The target is a DUF1878 family protein from Bacillaceae, with this sequence: MSELNNLTLFQLQLLTKIIDINKYPFTKLVIEHQLTQEEYNELFSTLEQLNGEYQEQIEEGLLDYSSHLVRFVGSLSDKLEPTETVYALHQEGFYPDLLSEFIKIIKKDGL

The starting design is a minibinder with this sequence: SKEERLIRIMKRFRFLLKLIERRFKLVEDSDLDDEKKEYYREIAIELLEDVEAWFKKQKKKVLN

In silico complex, binder last:
Amino acid sequence: MSELNNLTLFQLQLLTKIIDINKYPFTKLVIEHQLTQEEYNELFSTLEQLNGEYQEQIEEGLLDYSSHLVRFVGSLSDKLEPTETVYALHQEGFYPDLLSEFIKIIKKDGL
Amino acid sequence: SKEERLIRIMKRFRFLLKLIERRFKLVEDSDLDDEKKEYYREIAIELLEDVEAWFKKQKKKVLN
Repeated sequence: MSELNNLTLFQLQLLTKIIDINKYPFTKLVIEHQLTQEEYNELFSTLEQLNGEYQEQIEEGLLDYSSHLVRFVGSLSDKLEPTETVYALHQEGFYPDLLSEFIKIIKKDGL
Repeated sequence: SKEERLIRIMKRFRFLLKLIERRFKLVEDSDLDDEKKEYYREIAIELLEDVEAWFKKQKKKVLN
């Protein structure tokens, strides 16, 4: 049991030496903060739902998308900082239009 | 530690409250008619209630 875990950890350490993790800032947060697969899946499930709603609502001209950001931050694992996570997701290329709206709110409100 | 988790939850709560405060201000400052303003106010109130319940749940999980 512990020997298998040690081999897996060694293999992961080797992979991190050959991968430029800075190209994957959200994946880096997941690894560094030990986000579980369940927390990871829940995060993307929430973003998928919010993005679908955003796409339907973009033509209606909402005041802003603060309610979507509230729902995202409220569902986010407490292991991750909200502002850092939004920037990392956007930098890695996830849901670019939705996360651009989140960044606008964060910058405007000083978050 | 329990204290560190509680501080993180409090920071998250403050973040969420600031967002909700901004929604109320945006509604009041908008050009929307009274019916639409009331609609968005009611949504913001529901979000505030959800955030309050969320905070109580997080606090209970940390203290237990």

All structures and binding outcomes here are computational predictions, and none has been measured.

If we change binder arginine 8 to tyrosine, should the design bind worse than the starting one? Yes, it is predicted to bind worse. Arg8, on the binder's first helix, hydrogen bonds to the backbone of target Asp78, in a loop. With tyrosine, the complex cannot be modelled with confidence. A flexible, positive side chain probably suits this acidic spot better than a neutral ring.

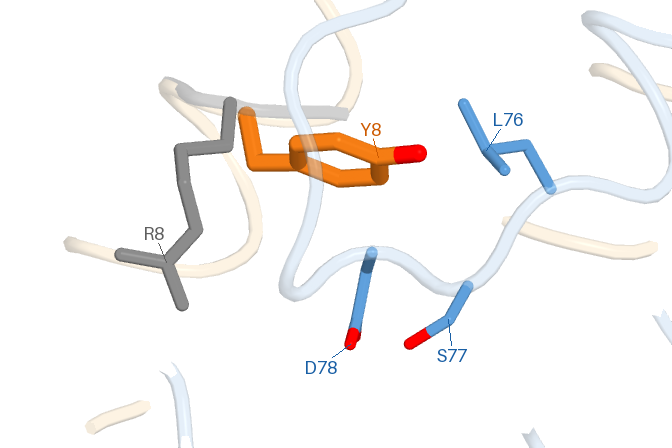
Binder arginine 8 to tyrosine near target Leu76, Ser77 and Asp78, with the old side chain in gray, the new one in orange and target residues in blue. Dashes in these pictures mark polar contacts in a single prediction; the discussion ignores those that don't recur across predictions.

Is binder leucine 19 to isoleucine predicted to improve on the starting design? Yes, by a wide margin, and this design becomes the current lead. Both side chains reach from the first helix to the hydrophobic target residues Leu69, Val70 and Leu111. Elsewhere, binder Arg23 gains contact with target Asp64. Isoleucine branches closer to the backbone and may fit the patch more snugly, though the contacts alone do not explain so large a gain.

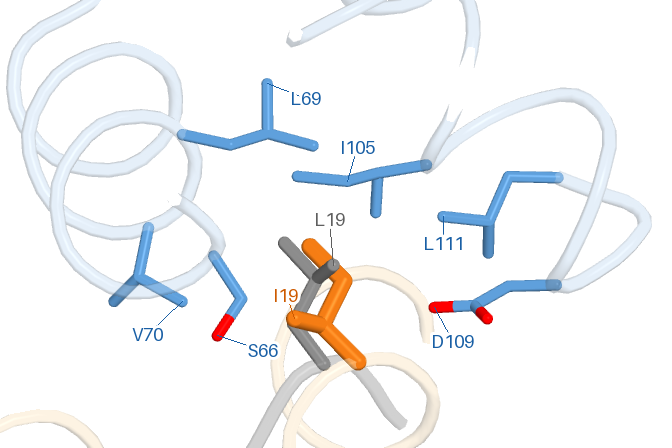
Binder leucine 19 to isoleucine, with target Leu69, Val70 and Leu111 among the surrounding residues.

Take binder phenylalanine 15 to alanine: is it true that this design binds more poorly than the current lead? Yes, it is expected to bind far more poorly. Phe15, on the first helix, rests against target Val73, Pro82 and Leu111, whereas the alanine design yields no reliable arrangement of the two proteins. A methyl group presumably leaves most of this nonpolar surface uncovered.

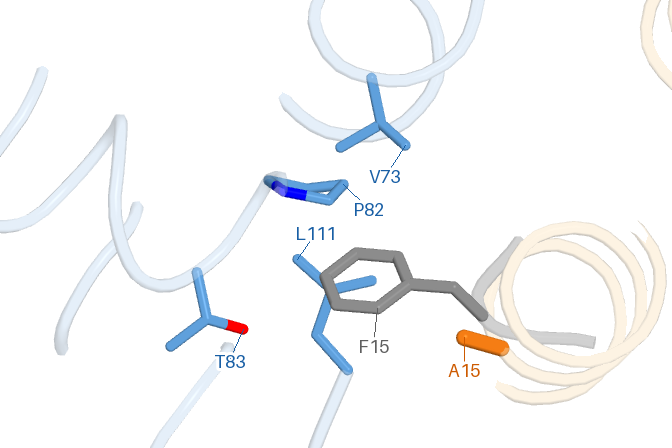
Binder phenylalanine 15 to alanine beside target Val73, Pro82, Thr83 and Leu111.

Is it correct to say that binder leucine 47 to arginine outperforms the current lead? No, it underperforms badly in the prediction. From the binder's second helix, Leu47 touches Ser67 and Val70 on a target helix. Arginine keeps the serine contact but loses the valine, which suggests that a charged group is a poor substitute for leucine's hydrocarbon tip here.

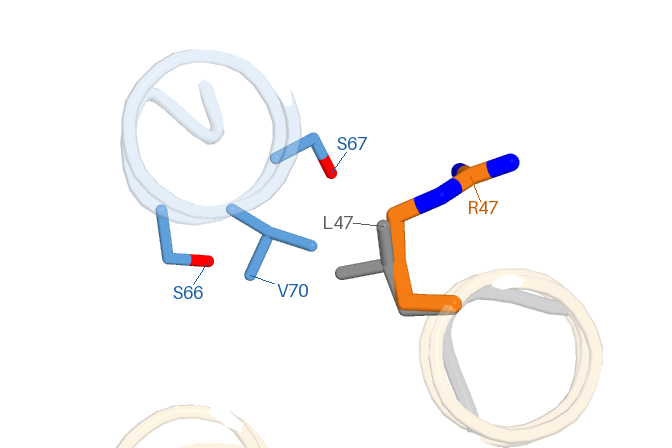
Binder leucine 47 to arginine near target Ser66, Ser67 and Val70.

Suppose someone claims that binder isoleucine 19 to lysine betters the current lead: should we agree? We should disagree, as predicted binding is much worse. Ile19 sits against target Leu69, Val70 and Leu111, and with lysine no trustworthy complex emerges. The likely cost is taking a charge out of water and placing it among hydrophobic side chains.

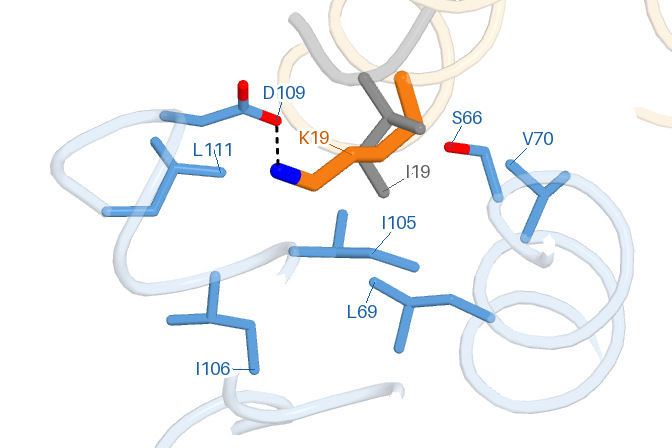
Binder isoleucine 19 to lysine, with target Leu69, Val70, Asp109 and Leu111 among its neighbours.

What is the verdict on binder arginine 12 to phenylalanine? It is predicted to be strongly detrimental. Arg12, on the first helix, hydrogen bonds to the target backbone at Val73, Leu76, Ser77 and Leu80, where a helix gives way to a loop, and it also lies against Val73 and Pro82. The phenylalanine design has no dependable binding position. Its ring cannot donate hydrogen bonds, so it probably cannot replace this anchor.

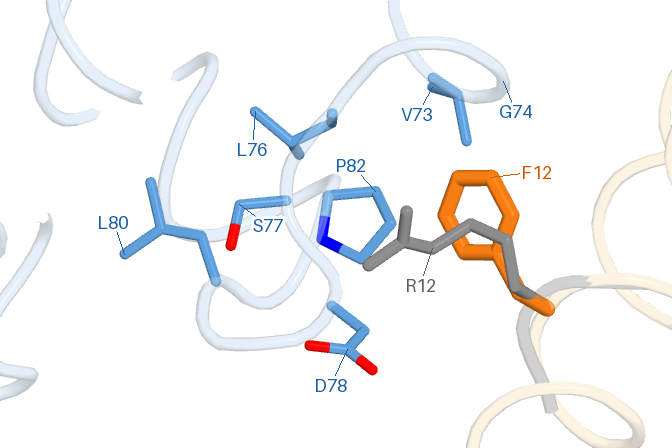
Binder arginine 12 to phenylalanine, laid onto the earlier design's pose, near target Val73, Leu76, Ser77, Leu80 and Pro82.

If we change binder phenylalanine 15 to leucine, should the design bind worse than the current lead? Yes, it should, according to the prediction. Leucine still reaches target Val73, Pro82 and Leu111. However, binder Lys18 loses its hydrogen bond to the target Gly110 backbone, and binder Arg23 its salt bridge to target Asp109. Binder Leu32 picks up target Leu63, while binder Arg22 moves against the like-charged target Lys108. The trend from alanine through leucine to phenylalanine suggests that this site rewards a broad hydrophobic face.

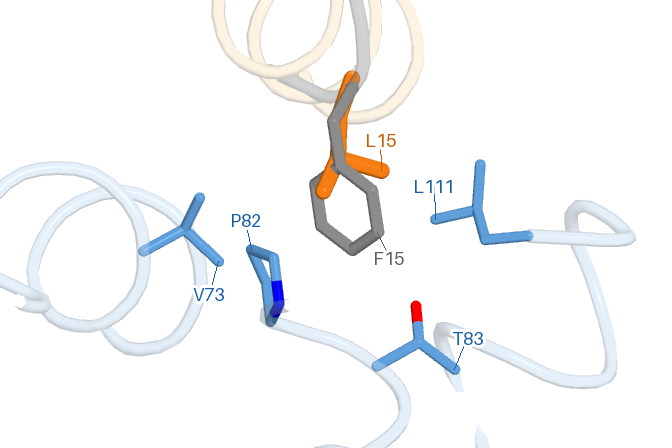
Binder phenylalanine 15 to leucine beside target Val73, Pro82, Thr83 and Leu111.

Is binder arginine 23 to glutamine predicted to improve on the current lead? No, it is a step backward. Arg23, on the first helix, touches target Asp64 and Ser66 and forms salt bridges with Asp64 and Asp109. Glutamine retains only the serine contact, and binder Lys18 also lets go of target Gly110. New contacts from binder Val27 and Leu32 to target Leu63 apparently do not make up for the missing charge pairing.

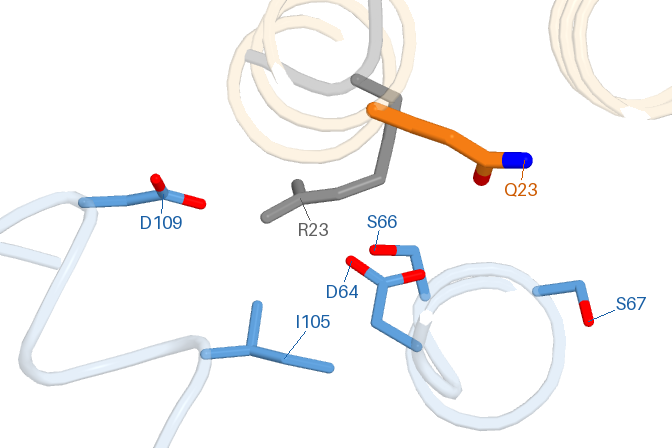
Binder arginine 23 to glutamine near target Asp64, Ser66 and Asp109.

Take binder lysine 18 to asparagine: is it true that this design binds more poorly than the current lead? Yes, the computed binding is weaker. Lys18, on the first helix, hydrogen bonds to the backbone of Asp109 and Gly110 at the target's C-terminal end and leans on Leu111. Asparagine keeps just the Leu111 contact, probably because it is too short to reach those backbone groups. The salt bridge from binder Arg23 to target Asp109 disappears too.

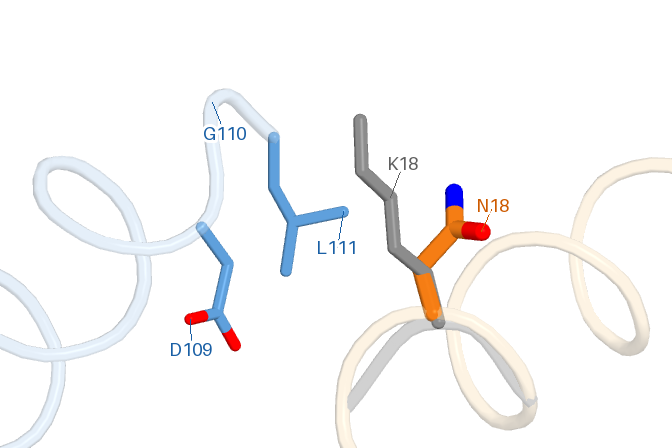
Binder lysine 18 to asparagine beside target Asp109, Gly110 and Leu111.

Is it correct to say that binder tryptophan 54 to threonine outperforms the current lead? No, it is predicted to underperform. Trp54, on the second helix, covers target Gly74 and hydrogen bonds to its backbone. Threonine keeps the contact without the bond. Binder Gln58 now bonds to that backbone instead, but binder Leu47 loses target Val70. Glycine leaves the target's helix exposed, and a large, flat ring plausibly covers it better.

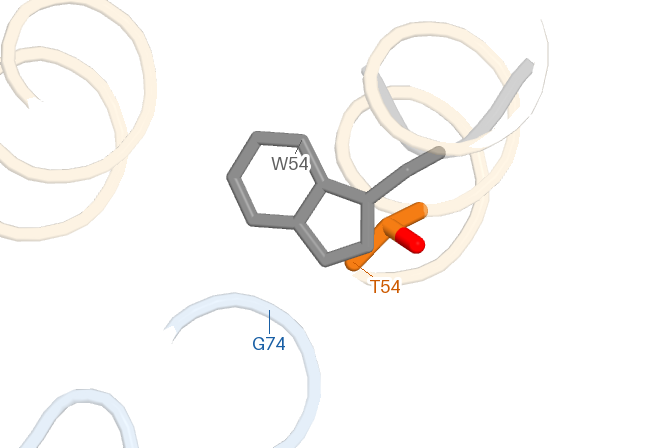
Binder tryptophan 54 to threonine next to target Gly74.

Suppose someone claims that binder leucine 16 to glutamine betters the current lead: should we agree? We should disagree, since the two are predicted to bind about equally, and Leu16 stays. Both residues extend from the first helix to target Val70 and Val73, and glutamine adds a hydrogen bond to the Val70 backbone. That bond may roughly offset the cost of putting a polar group against valines.

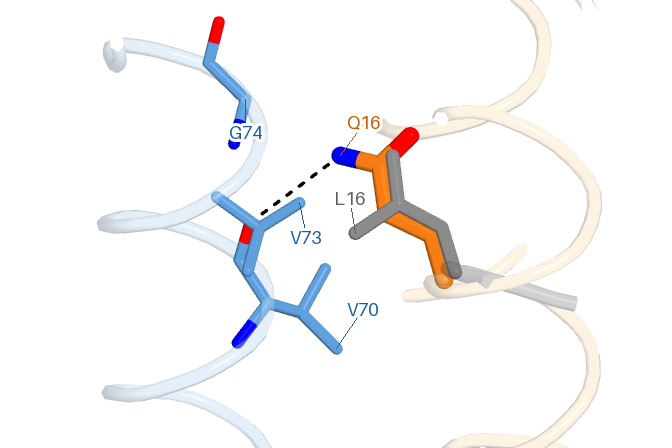
Binder leucine 16 to glutamine near target Val70, Val73 and Gly74.

What is the verdict on binder arginine 12 to glutamine? The prediction is that it does great harm. Of arginine's hydrogen bonds to the target backbone, only the one to Leu76 survives, and contact shifts from target Val73 and Pro82 to Asp78. Binder Arg8 and Phe15 gain contacts, but binder Arg23 loses its hold on target Asp64 and its salt bridge to Asp109. Since neither a ring nor an amide substitutes well, the site seems to need arginine's reach and its fan of hydrogen-bond donors.

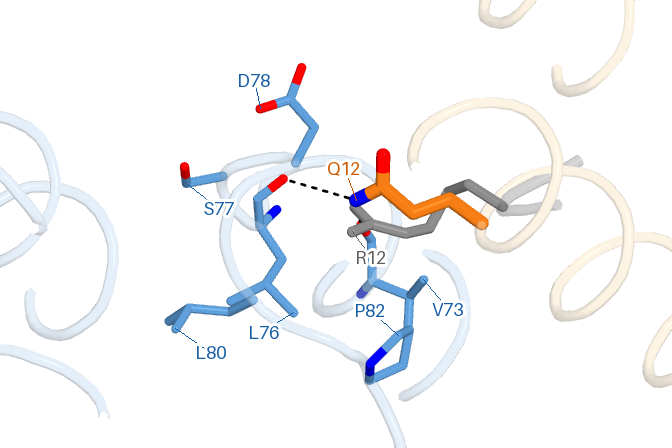
Binder arginine 12 to glutamine near target Val73, Leu76, Ser77, Asp78, Leu80 and Pro82.

If we change binder leucine 16 to alanine, should the design bind worse than the current lead? Yes, it is expected to bind far worse. Alanine touches target Val70 but no longer Val73, a loss that a new contact between binder Phe15 and target Leu69 does not appear to repair. Because glutamine is tolerated, filling this space seems to matter more than being strictly nonpolar.

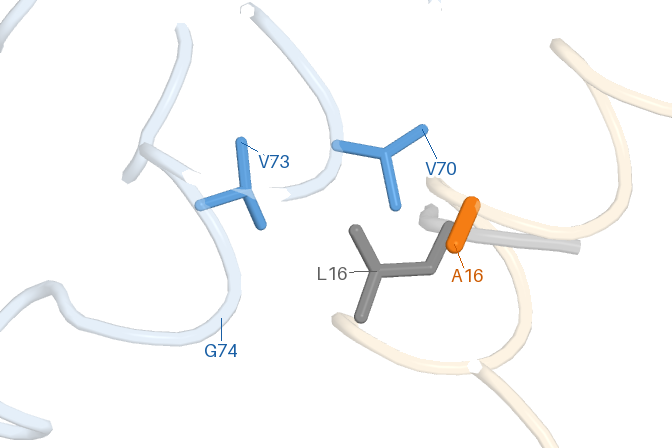
Binder leucine 16 to alanine near target Val70, Val73 and Gly74.

Is binder phenylalanine 15 to tyrosine predicted to improve on the current lead? Yes, it is an improvement, and this design, which also carries Ile19, takes over as the current lead. The ring keeps its contacts with target Val73, Pro82 and Leu111, while the added hydroxyl hydrogen bonds to target Thr83. The gain probably comes from acquiring a polar partner without giving up any aromatic packing.

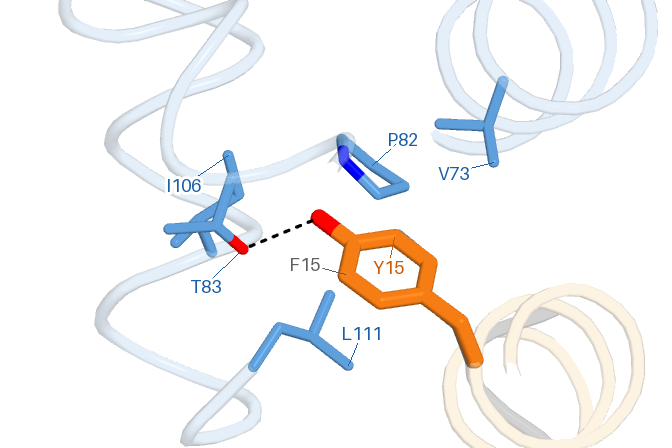
Binder phenylalanine 15 to tyrosine beside target Val73, Pro82, Thr83, Ile106 and Leu111.

Take binder leucine 16 to isoleucine: is it true that this design binds more poorly than the current lead? Yes, its modelled binding is poorer. Isoleucine still meets target Val70 and Val73, and binder Arg23 even gains a hydrogen bond to target Ser66, so the contacts do not account for the drop. Branching next to the backbone, which leucine and glutamine lack, may fit awkwardly here, although the same swap helps at position 19.

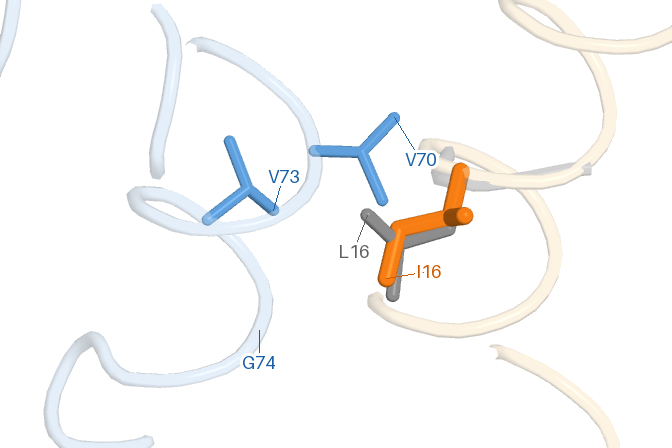
Binder leucine 16 to isoleucine near target Val70, Val73 and Gly74.

Is it correct to say that binder arginine 23 to leucine outperforms the current lead? No, it falls short in the prediction. Leucine preserves the contact with target Ser66 but gives up the salt bridge to Asp109, and binder Lys18 loses its bond to target Gly110. Binder Ile19, Leu26 and Leu32 make new contacts, yet the design still trails. As with glutamine, removing the positive charge near the target's aspartates is a likely cause.

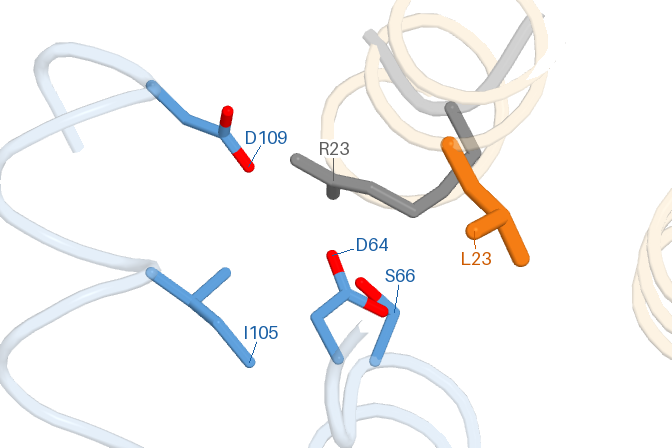
Binder arginine 23 to leucine near target Asp64, Ser66, Ile105 and Asp109.

Suppose someone claims that binder arginine 22 to glutamine betters the current lead: should we agree? We should, because it is predicted to bind better, and it becomes the current lead. Glutamine, on the first helix, stays against target Asp109 without arginine's salt bridge, while binder Arg23 gains a hydrogen bond to target Ser66. Arg22 lies near target Lys108 in some earlier models, so a neutral residue may ease repulsion, or leave Asp109 freer to pair with Arg23.

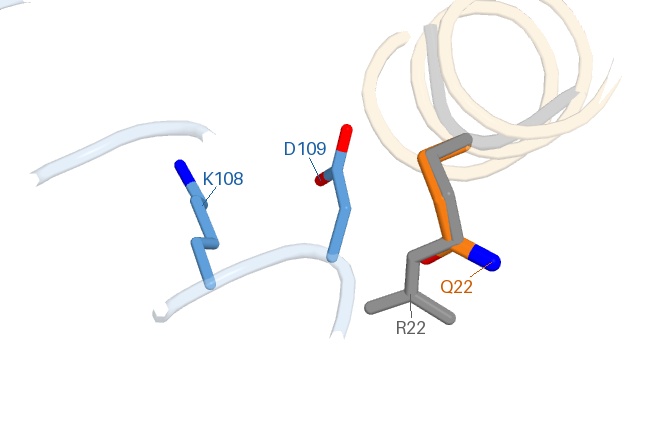
Binder arginine 22 to glutamine beside target Lys108 and Asp109.

This design is the best overall and is predicted to bind far better than the starting one, with a confidently modelled interface. It carries forward three mutations: leucine 19 to isoleucine, phenylalanine 15 to tyrosine and arginine 22 to glutamine.

Its sequence is: SKEERLIRIMKRFRYLLKIIEQRFKLVEDSDLDDEKKEYYREIAIELLEDVEAWFKKQKKKVLN

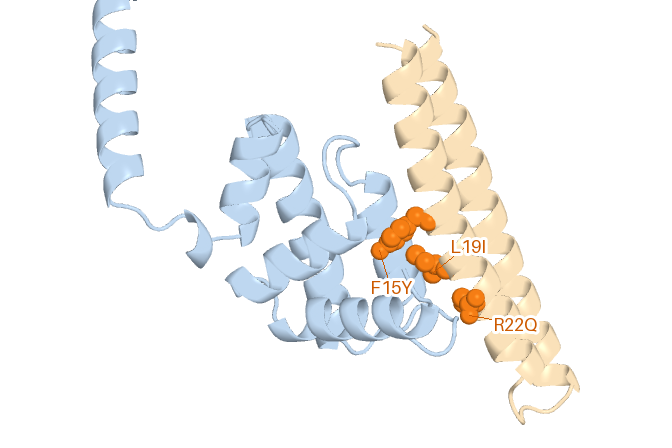
The whole final complex, with the target in pale blue, the binder in pale orange and the side chains that differ from the start as orange spheres.

For this target, the predictions favor a closely fitted hydrophobic centre. Binder position 19 does best with isoleucine against target Leu69, Val70 and Leu111. Position 15 wants an aromatic ring over target Val73, Pro82 and Leu111, preferably tyrosine, which also bonds to Thr83. Position 16 needs to reach target Val70 and Val73, with either leucine or glutamine. On the second helix, binder Leu47 and Trp54 are worth keeping against target Val70 and Gly74.

Around that centre, the predictions favor long, positive side chains with specific partners: binder Arg12 for the target backbone between Val73 and Leu80, binder Arg8 for target Asp78, binder Lys18 for the target's C-terminal backbone, and binder Arg23 for target Asp64 and Asp109. At binder position 22, near target Lys108, they prefer neutral glutamine. They argue against putting positive charges at binder positions 19 and 47, shrinking 15, 16 or 54, using isoleucine at 16, and, among the polar contacts, above all against replacing Arg12.